Engineer: The target is tropinone reductase I from Mesangiospermae: MADSSASNLSQRWSLKGMTALVTGASKGIGHAIVEELAGLGATIHICARNKDDIATCLKNWEAKGYQVTGSVCDVSVPAEREELMKTVSSVFGGKLNILVS

The starting binder is a nanobody, numbered sequentially along its chain: EVQLVESGGGLVQPGGSLRLSCAASGFTFSDYYMSWVRQAPGKGLEWIGRIYTSGSTSYNPSLKSLVTISRDNSKNTLYLQMNSLRAEDTATYYCARYRLTFDEERRYFYWAMDYWGQGTTVTVSS

Folding the sequences together gives this model.
Amino acid sequence: MADSSASNLSQRWSLKGMTALVTGASKGIGHAIVEELAGLGATIHICARNKDDIATCLKNWEAKGYQVTGSVCDVSVPAEREELMKTVSSVFGGKLNILVS
Amino acid sequence: EVQLVESGGGLVQPGGSLRLSCAASGFTFSDYYMSWVRQAPGKGLEWIGRIYTSGSTSYNPSLKSLVTISRDNSKNTLYLQMNSLRAEDTATYYCARYRLTFDEERRYFYWAMDYWGQGTTVTVSS
């Protein structure tokens, strides 16, 4: 959908105050989802396996004014998922509204 | 050793202008985002703005019309231009290095102002 309503995002759709965890978000569809959610004002935590890819994304998003943090995490490993969720809880003050995996 | 040294503060009349400088050393200045922060007497810290490696800027909305942040990477210097100064702009002005930091124990990234200058004082008074 070539939706021209994207130019009215601040008036029609706002995610300000909403928190999101997006897994696999340093590339591909996850990266695009972060762009859309953060552009609507959401506070986002990402995770991915590659530390340098995460750092690059976070620097770029900071320069756009997006509120994004990130963890190095292999979500296929249970212990790493547990640590990720502890971090997410700490970063979001116990509030996670949106989960994209 | 990372050092940030602000200068250019002083006494200025209301309506005046002032340009503050922040001389950076001990790191590759052009690789870092930089911030300006101020503290009025008896008040908490107030973020003024940030400048990115591209030269683009982000400002505190309440101060956006009064300030301009710039950088000269060839001189390792950060600048804060302030115009139409008012008594409430009396403060100590700090520059700070703004760095993406990694928590090795918890394996996550966060943003921090990790090194600060000692500040330069601006007094706006008739």
């Amino acid at each position: 959908m070539a939706d021209s309503s994207a130019s009215n995002l601040s008036q029609r759709w706002s995610l300000k105050g909403m928190t999101a965890l997006v897994t696999g978000a340093s590339k591909g569809i996850g990266h695009a989802i972060v762009e859309e959610l953060a552009g609507l004002g959401a506070t986002i935590h990402i995770c991915a396996r590659n530390k340098d890819d995460i750092a690059t994304c976070l620097k770029n998003w900071e320069a756009k004014g997006y509120q994004v943090t990130g963890s190095v995490c292999d979500v296929s490993v249970p212990a790493e998922r547990e640590e990720l969720m502890k971090t997410v809880s700490s970063v979001f003050g116990g509030k996670l509204n949106i989960l994209v995996s | 050793e990372v050092q940030l040294v602000e200068s250019g503060g002083g006494l200025v009349q209301p309506g005046g202008s002032l340009r503050l400088s922040c001389a950076a050393s001990g790191f590759t200045f052009s690789d870092y985002y930089m911030s300006w922060v101020r503290q009025a007497p008896g008040k908490g810290l107030e973020w003024i703005g940030r400048i990115y490696t591209s030269g683009s800027t982000s400002y505190n909305p309440s101060l956006k019309s009064l300030v301009t942040i710039s950088r000269d990477n060839s001189k390792n210097t950060l600048y804060l231009q302030m115009n139409s100064l008012r008594a409430e702009d009396t403060a100590t002005y700090y520059c700070a290095r703004y760095r993406l930091t990694f928590d090795e124990e918890r394996r996550y990234f966060y943003w921090a102002m990790d090194y600060w200058g000692q500040g330069t004082t601006v007094t706006v008074s008739s």

Analyst: Every structure and binding outcome here is a computed prediction, not a measurement.

Engineer: The first round makes the binder changes Phe109Tyr and Trp111Tyr in CDR3. Phe109 rests against target Lys51, Ile54, Ala55 and Leu58 and shares a backbone hydrogen bond with Gly70, while Trp111 lies against target Lys59 and Glu62. Verdict on the pair?

Analyst: Strongly detrimental to predicted binding, so the starting design remains the incumbent. No reliable pose emerges, which leaves no contacts to explain the loss or assign it to either change.

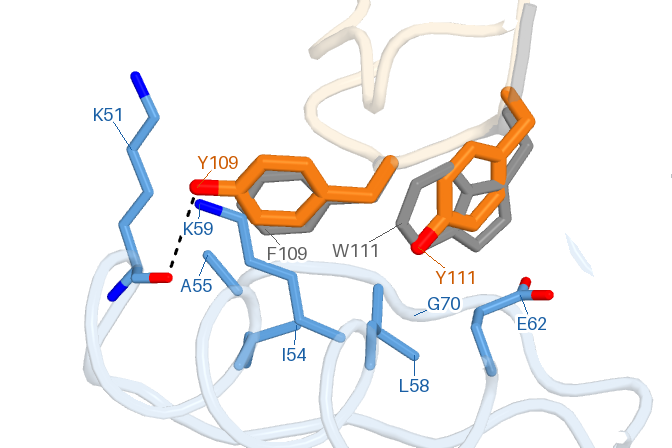
Phe109Tyr and Trp111Tyr near target Ile54, Leu58, Lys59 and Glu62, with old side chains gray, new ones orange and target residues blue. Here and below, any dashes link polar atoms that lie close in one sampled model; the text follows the consensus of the predictions, so the two can differ.

Engineer: Also in CDR3, Tyr98 touches and hydrogen-bonds to target Glu62, and Leu100 sits against target Ala55, Leu58 and Lys59. Suppose Tyr98Arg and Leu100Tyr are introduced. What happens to binding?

Analyst: It is predicted to weaken greatly, and both are dropped. Again the binder cannot be placed with confidence. Arginine could in principle pair with glutamate, but a plausible charge match does not guarantee that the new side chains fit.

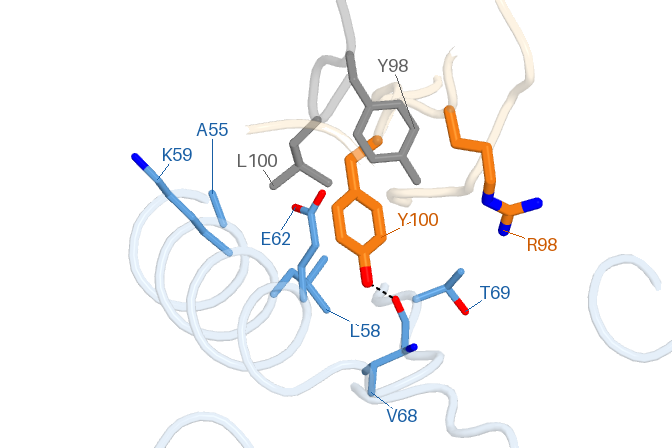
Tyr98Arg and Leu100Tyr with target Ala55, Leu58, Lys59 and Glu62.

Engineer: Tyr33 in CDR1 hydrogen-bonds to the backbone of target Lys59 and leans on Glu62. Which direction does affinity move with Tyr33Met?

Analyst: Predicted affinity stays about where it is, as does the incumbent. Methionine still touches target Glu62, binder Thr53 gains two hydrogen bonds to that glutamate, and binder Ser54 gains one to the target's Ala63 backbone. However, binder Arg50 loses its salt bridge to Glu62, and Tyr52 and Tyr98 lose some packing. The gains and losses may cancel.

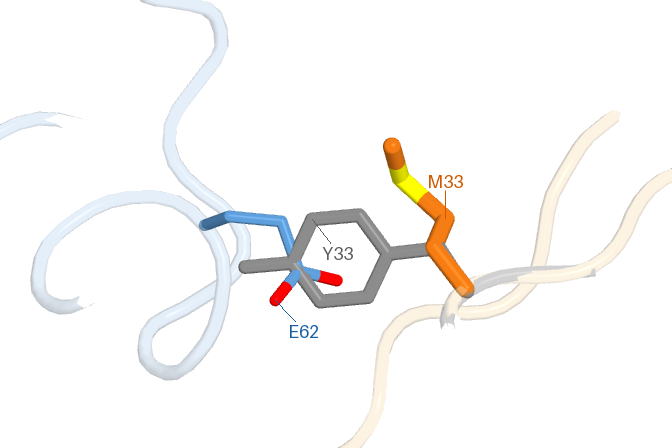
Tyr33Met beside target Glu62, with the old binder laid onto the new pose.

Engineer: Arg107 in CDR3 lies against target Val72, and their backbones share a hydrogen bond. Say whether Arg107Tyr raises binding.

Analyst: It doesn't; predicted binding is essentially flat, and arginine stays. Tyrosine loses the packing but keeps the backbone bond, which suggests that the main chain matters more than the side chain here.

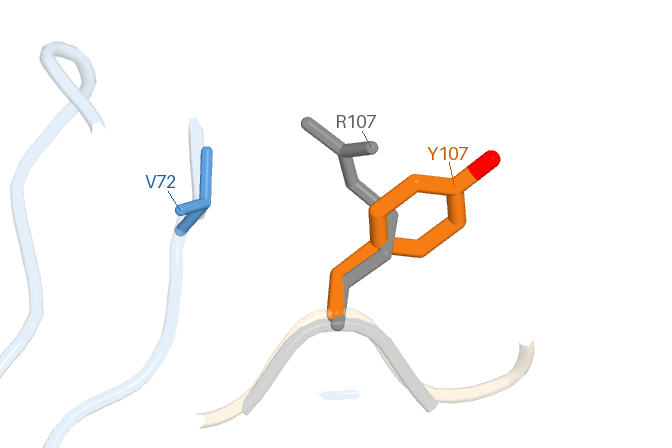
Arg107Tyr beside target Val72.

Engineer: Ser54 and Ser58 in CDR2 have no consistent contact with the target. Verdict on Ser54Asn with Ser58Gln?

Analyst: Beneficial in the prediction, and this becomes the incumbent. Asn54 still has no regular partner, and Gln58 only grazes target Glu62 and Gly65. Longer polar side chains may reach the surface more easily, but such faint contacts do not explain the gain or show which change supplies it.

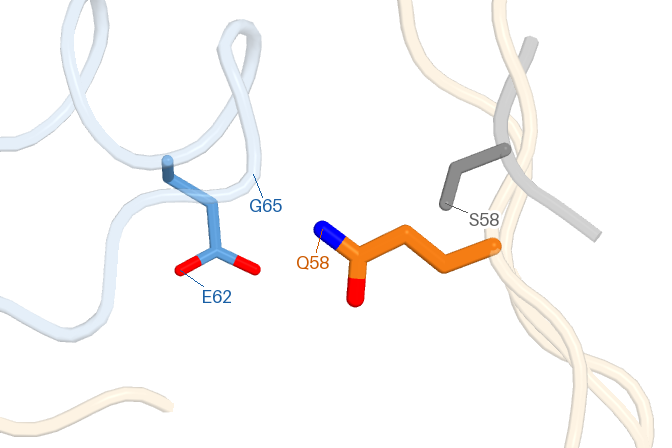
Ser58Gln near target Glu62 and Gly65.

Engineer: Thr53, in the same loop, also lacks a lasting target contact. Suppose the binder takes Thr53Ser. What happens?

Analyst: Binding is expected to weaken, so threonine stays. Serine makes no lasting contact either, but neighboring binder Tyr52 loses a hydrogen bond to target Glu62. Threonine's extra methyl group may help hold the loop in shape, letting it matter indirectly.

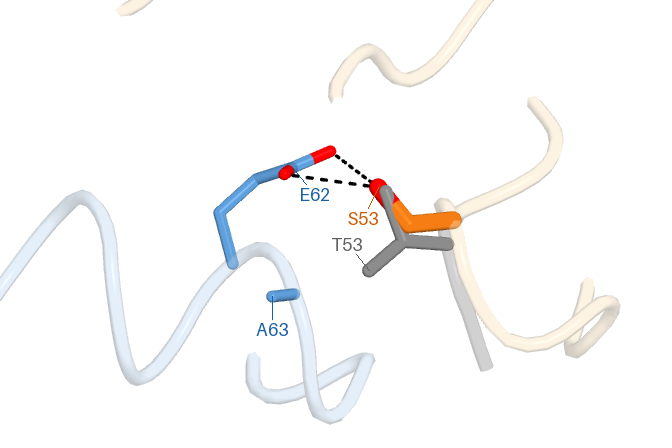
Thr53Ser near target Glu62 and Ala63, with the old binder overlaid on the new pose.

Engineer: In CDR3, Tyr108 contacts target Ser71 and Thr87, while Phe109 covers the target helix from Lys51 to Leu58. Which way does affinity move with Tyr108Gly and Phe109Tyr?

Analyst: Hardly anywhere, by the prediction, and neither is kept. Gly108 only brushes target Gly70 and Ser71. Tyr109 preserves the helix packing and the backbone bond to Gly70, and adds a hydrogen bond to the target's Lys51 backbone. That could offset the lost ring at 108, or that ring may contribute little.

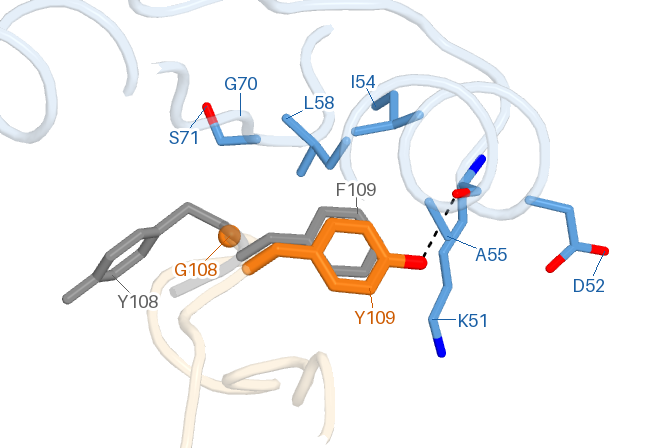
Tyr108Gly and Phe109Tyr with target Lys51, Ile54, Leu58, Gly70 and Ser71.

Engineer: The incumbent therefore still has Tyr108 against target Ser71 and Thr87. Does Tyr108Leu raise binding?

Analyst: It does in the prediction, and Leu108 joins the incumbent. Leucine settles against target Thr87 and gives up Ser71. A compact hydrophobic side chain may suit the threonine's methyl group better than a large ring with a polar tip.

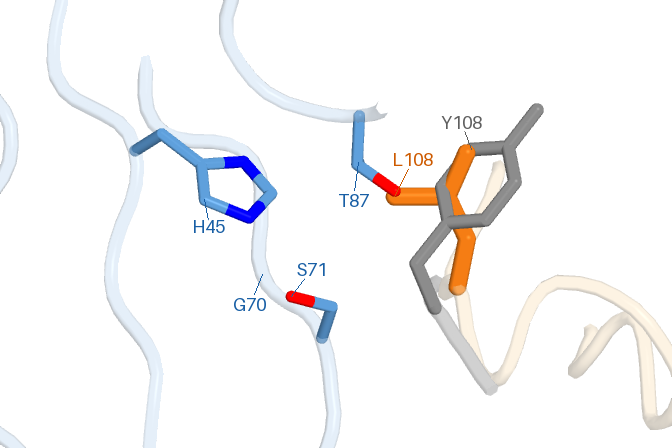
Tyr108Leu among target His45, Gly70, Ser71 and Thr87.

Engineer: Tyr52 in CDR2 hydrogen-bonds to target Glu62 and touches both it and Ala63. Phe102 in CDR3 rests on target Lys51 and Val72. Verdict on Tyr52Phe with Phe102Tyr?

Analyst: Severely detrimental as modelled, so the incumbent stands. Tyr102 keeps the same partners, but Phe52, lacking the hydroxyl, moves to target Gly65. Binder Asn54 gains a hydrogen bond to the target's Lys64 backbone, yet Tyr33 loses its bond to target Lys59, and Arg50 and Tyr98 lose their polar links to target Glu62. That disrupted network is a likely cause, though neither change is isolated.

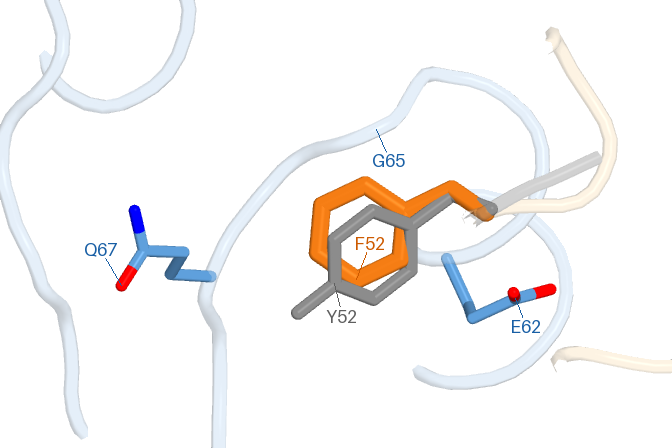
Tyr52Phe near target Glu62, Gly65 and Gln67, with the old binder laid onto the new pose.

Engineer: Binder Tyr33 thus still bonds to the target's Lys59 backbone, and Tyr52 to Glu62, with both rings touching that glutamate. Suppose Tyr33Met and Tyr52Phe go in together. What happens to binding?

Analyst: It is predicted to improve, and both enter the incumbent. Met33 contacts target Glu62, and Phe52 contacts Glu62 and Gly65. Binder Arg50 and Tyr98 again let go of the glutamate, but now Thr53 nestles against it and hydrogen-bonds through both backbone and side chain. Those bonds also appear with Tyr33Met alone, so methionine may permit an arrangement that suits Phe52 while giving the charged group replacement partners.

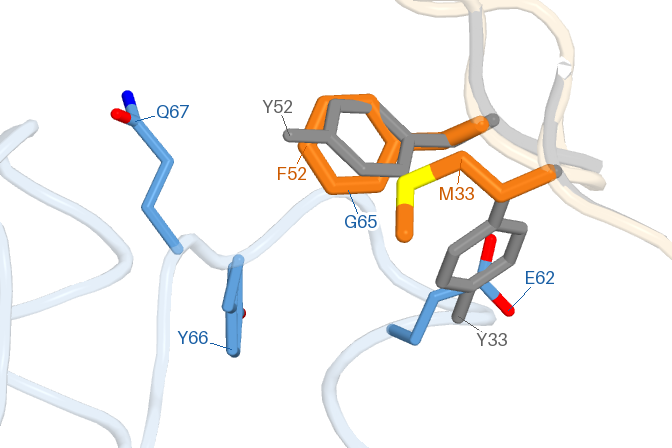
Tyr33Met and Tyr52Phe near target Glu62 and Gly65, with the old binder overlaid on the new pose.

Engineer: Binder Phe52 now lies on target Glu62 and Gly65, and Phe109 on the helix around target Ile54. Which direction does affinity take with Phe52Val and Phe109Tyr?

Analyst: Sharply downward in the prediction; neither is retained. Val52 reaches only Glu62, and binder Thr53 loses its whole hold on that residue, although Leu108 picks up target Ser71. Tyr109 makes the same contacts as in its neutral round with Gly108. That casts suspicion on valine, perhaps too short to support CDR2, without proving it responsible.

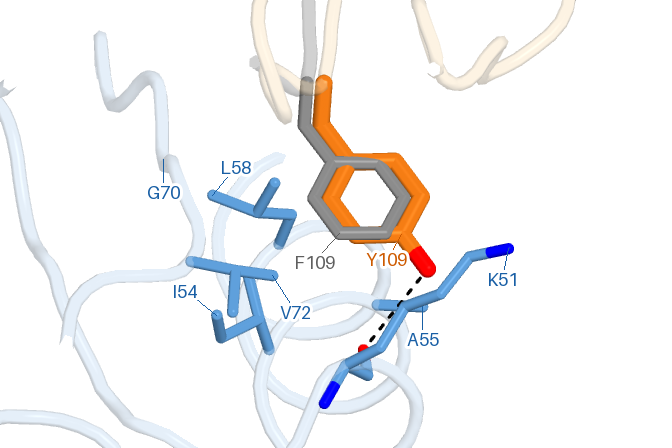
Phe109Tyr with target Lys51, Ile54, Ala55, Leu58 and Gly70.

Engineer: Binder Phe102 still rests on target Lys51 and Val72. Say whether Phe102Tyr alone raises binding.

Analyst: It doesn't; computed binding is about level, and phenylalanine stays. Tyrosine touches the same two residues, so the ring seems to do the work while the hydroxyl adds little. This suggests that the earlier drop with Tyr52Phe and Phe102Tyr owes more to placing Phe52 alongside Tyr33, though the backgrounds differ.

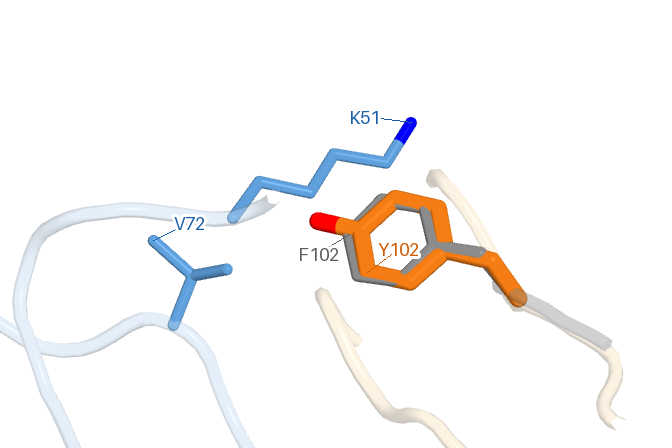
Phe102Tyr beside target Lys51 and Val72.

Engineer: In the incumbent, Asn54 touches target Ala63 and Lys64 and hydrogen-bonds to that lysine's backbone. Phe102 has its usual target partners, Lys51 and Val72. Verdict on Asn54Glu with Phe102Arg?

Analyst: Highly detrimental to predicted binding, and both are discarded. There is no trustworthy pose to inspect. Glutamate lacks asparagine's side-chain hydrogen-bond donor, and arginine would bring positive charge near target Lys51, but either explanation is conjecture.

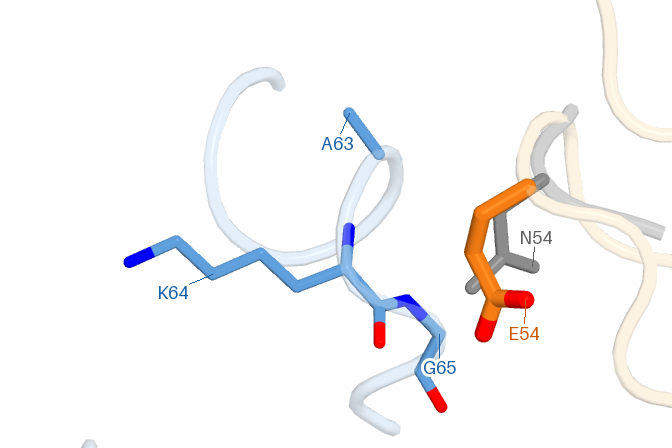
Asn54Glu near target Ala63, Lys64 and Gly65.

Engineer: Binder Leu100 meets target Ala55, Leu58 and Lys59, and Phe109 meets Lys51, Ile54, Ala55 and Leu58 on the same helix. Suppose Leu100Trp and Phe109Val are introduced. What follows?

Analyst: Binding is expected to weaken greatly, so the incumbent holds. Trp100 contacts target Lys51 and Ala55 and hydrogen-bonds to Asp52. Val109 keeps most of the old contacts, but neither residue reaches target Leu58. The binder shifts, and its Met33, Phe52 and Thr53 each lose a contact. Redistributing bulk along this helix probably unsettles the other loops too.

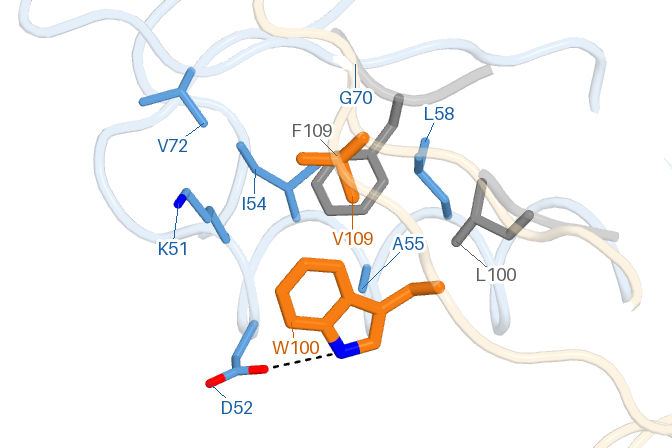
Leu100Trp and Phe109Val with target Lys51, Asp52, Ile54, Ala55 and Leu58.

Engineer: Gln58 in CDR2 now hydrogen-bonds to target Gln67. Which way does affinity move with Gln58Ala?

Analyst: Downward, according to the prediction, so glutamine stays. Alanine scarcely reaches Gln67, and a new contact between binder Phe52 and target Tyr66 does not compensate. The likely cost is the hydrogen bond, which a methyl group cannot make.

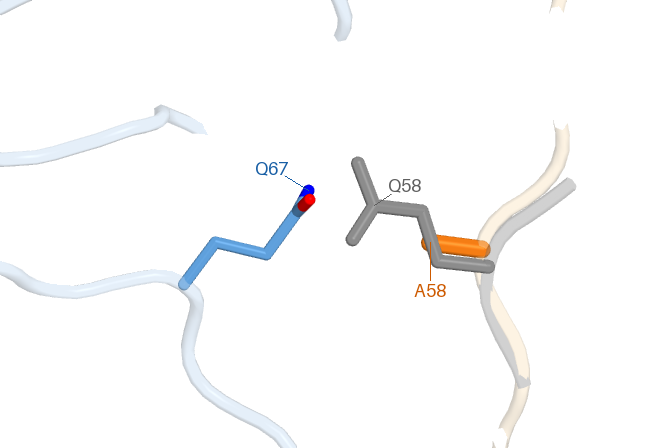
Gln58Ala beside target Gln67.

Engineer: Binder Thr53 holds target Glu62 through packing and two hydrogen bonds, and Phe102 spans target Lys51 and Val72. Say whether Thr53Ile with Phe102Ile raises binding.

Analyst: It doesn't; it lowers predicted binding steeply, and neither is kept. Ile53 touches target Glu62 and Ala63 without hydrogen bonding, and Ile102 retains only Lys51. Losing the hydroxyl at one position and the ring's reach at the other could both contribute.

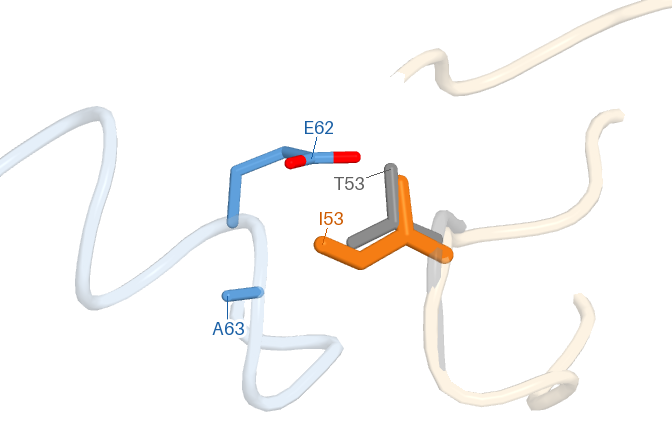
Thr53Ile near target Glu62 and Ala63.

Engineer: Which design comes out best overall?

Analyst: The incumbent carrying Tyr33Met, Tyr52Phe, Ser54Asn, Ser58Gln and Tyr108Leu. Its interface is confidently modelled, and its predicted binding is far better than the starting design's. Its sequence is: EVQLVESGGGLVQPGGSLRLSCAASGFTFSDYMMSWVRQAPGKGLEWIGRIFTNGSTQYNPSLKSLVTISRDNSKNTLYLQMNSLRAEDTATYYCARYRLTFDEERRLFYWAMDYWGQGTTVTVSS

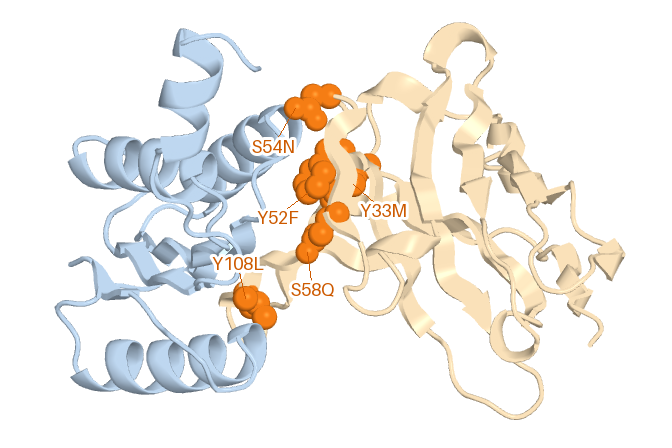
The whole final complex, with the target pale blue, the binder pale orange and side chains that differ from the start as orange spheres.

Engineer: What does this target want from a binder?

Analyst: In CDR3, the predictions favor hydrophobic cover for the target helix from Lys51 to Glu62: leucine at 100, aromatic rings at 102 and 109, and tryptophan at 111. Binder residues 107 and 109 make backbone bonds to target Val72 and Gly70, while Leu108 suits target Thr87 and Val91. Binder Glu104 and Arg107 form salt bridges with target Lys51 and Glu80, though their worth is not isolated.

Around target Glu62, the predictions favor binder Met33 and Phe52 together, with Thr53 supplying hydrogen bonds. Amides at binder positions 54 and 58 suit the target's Lys64 backbone and Gln67. They disfavor trimming Thr53 or Gln58. With less certainty, since these changes come in pairs, they also disfavor Phe52 alongside Tyr33, smaller aliphatic residues replacing the rings at 52, 102 or 109, bulky rings at 100, tyrosine at 111, and new charges at 54, 98 or 102.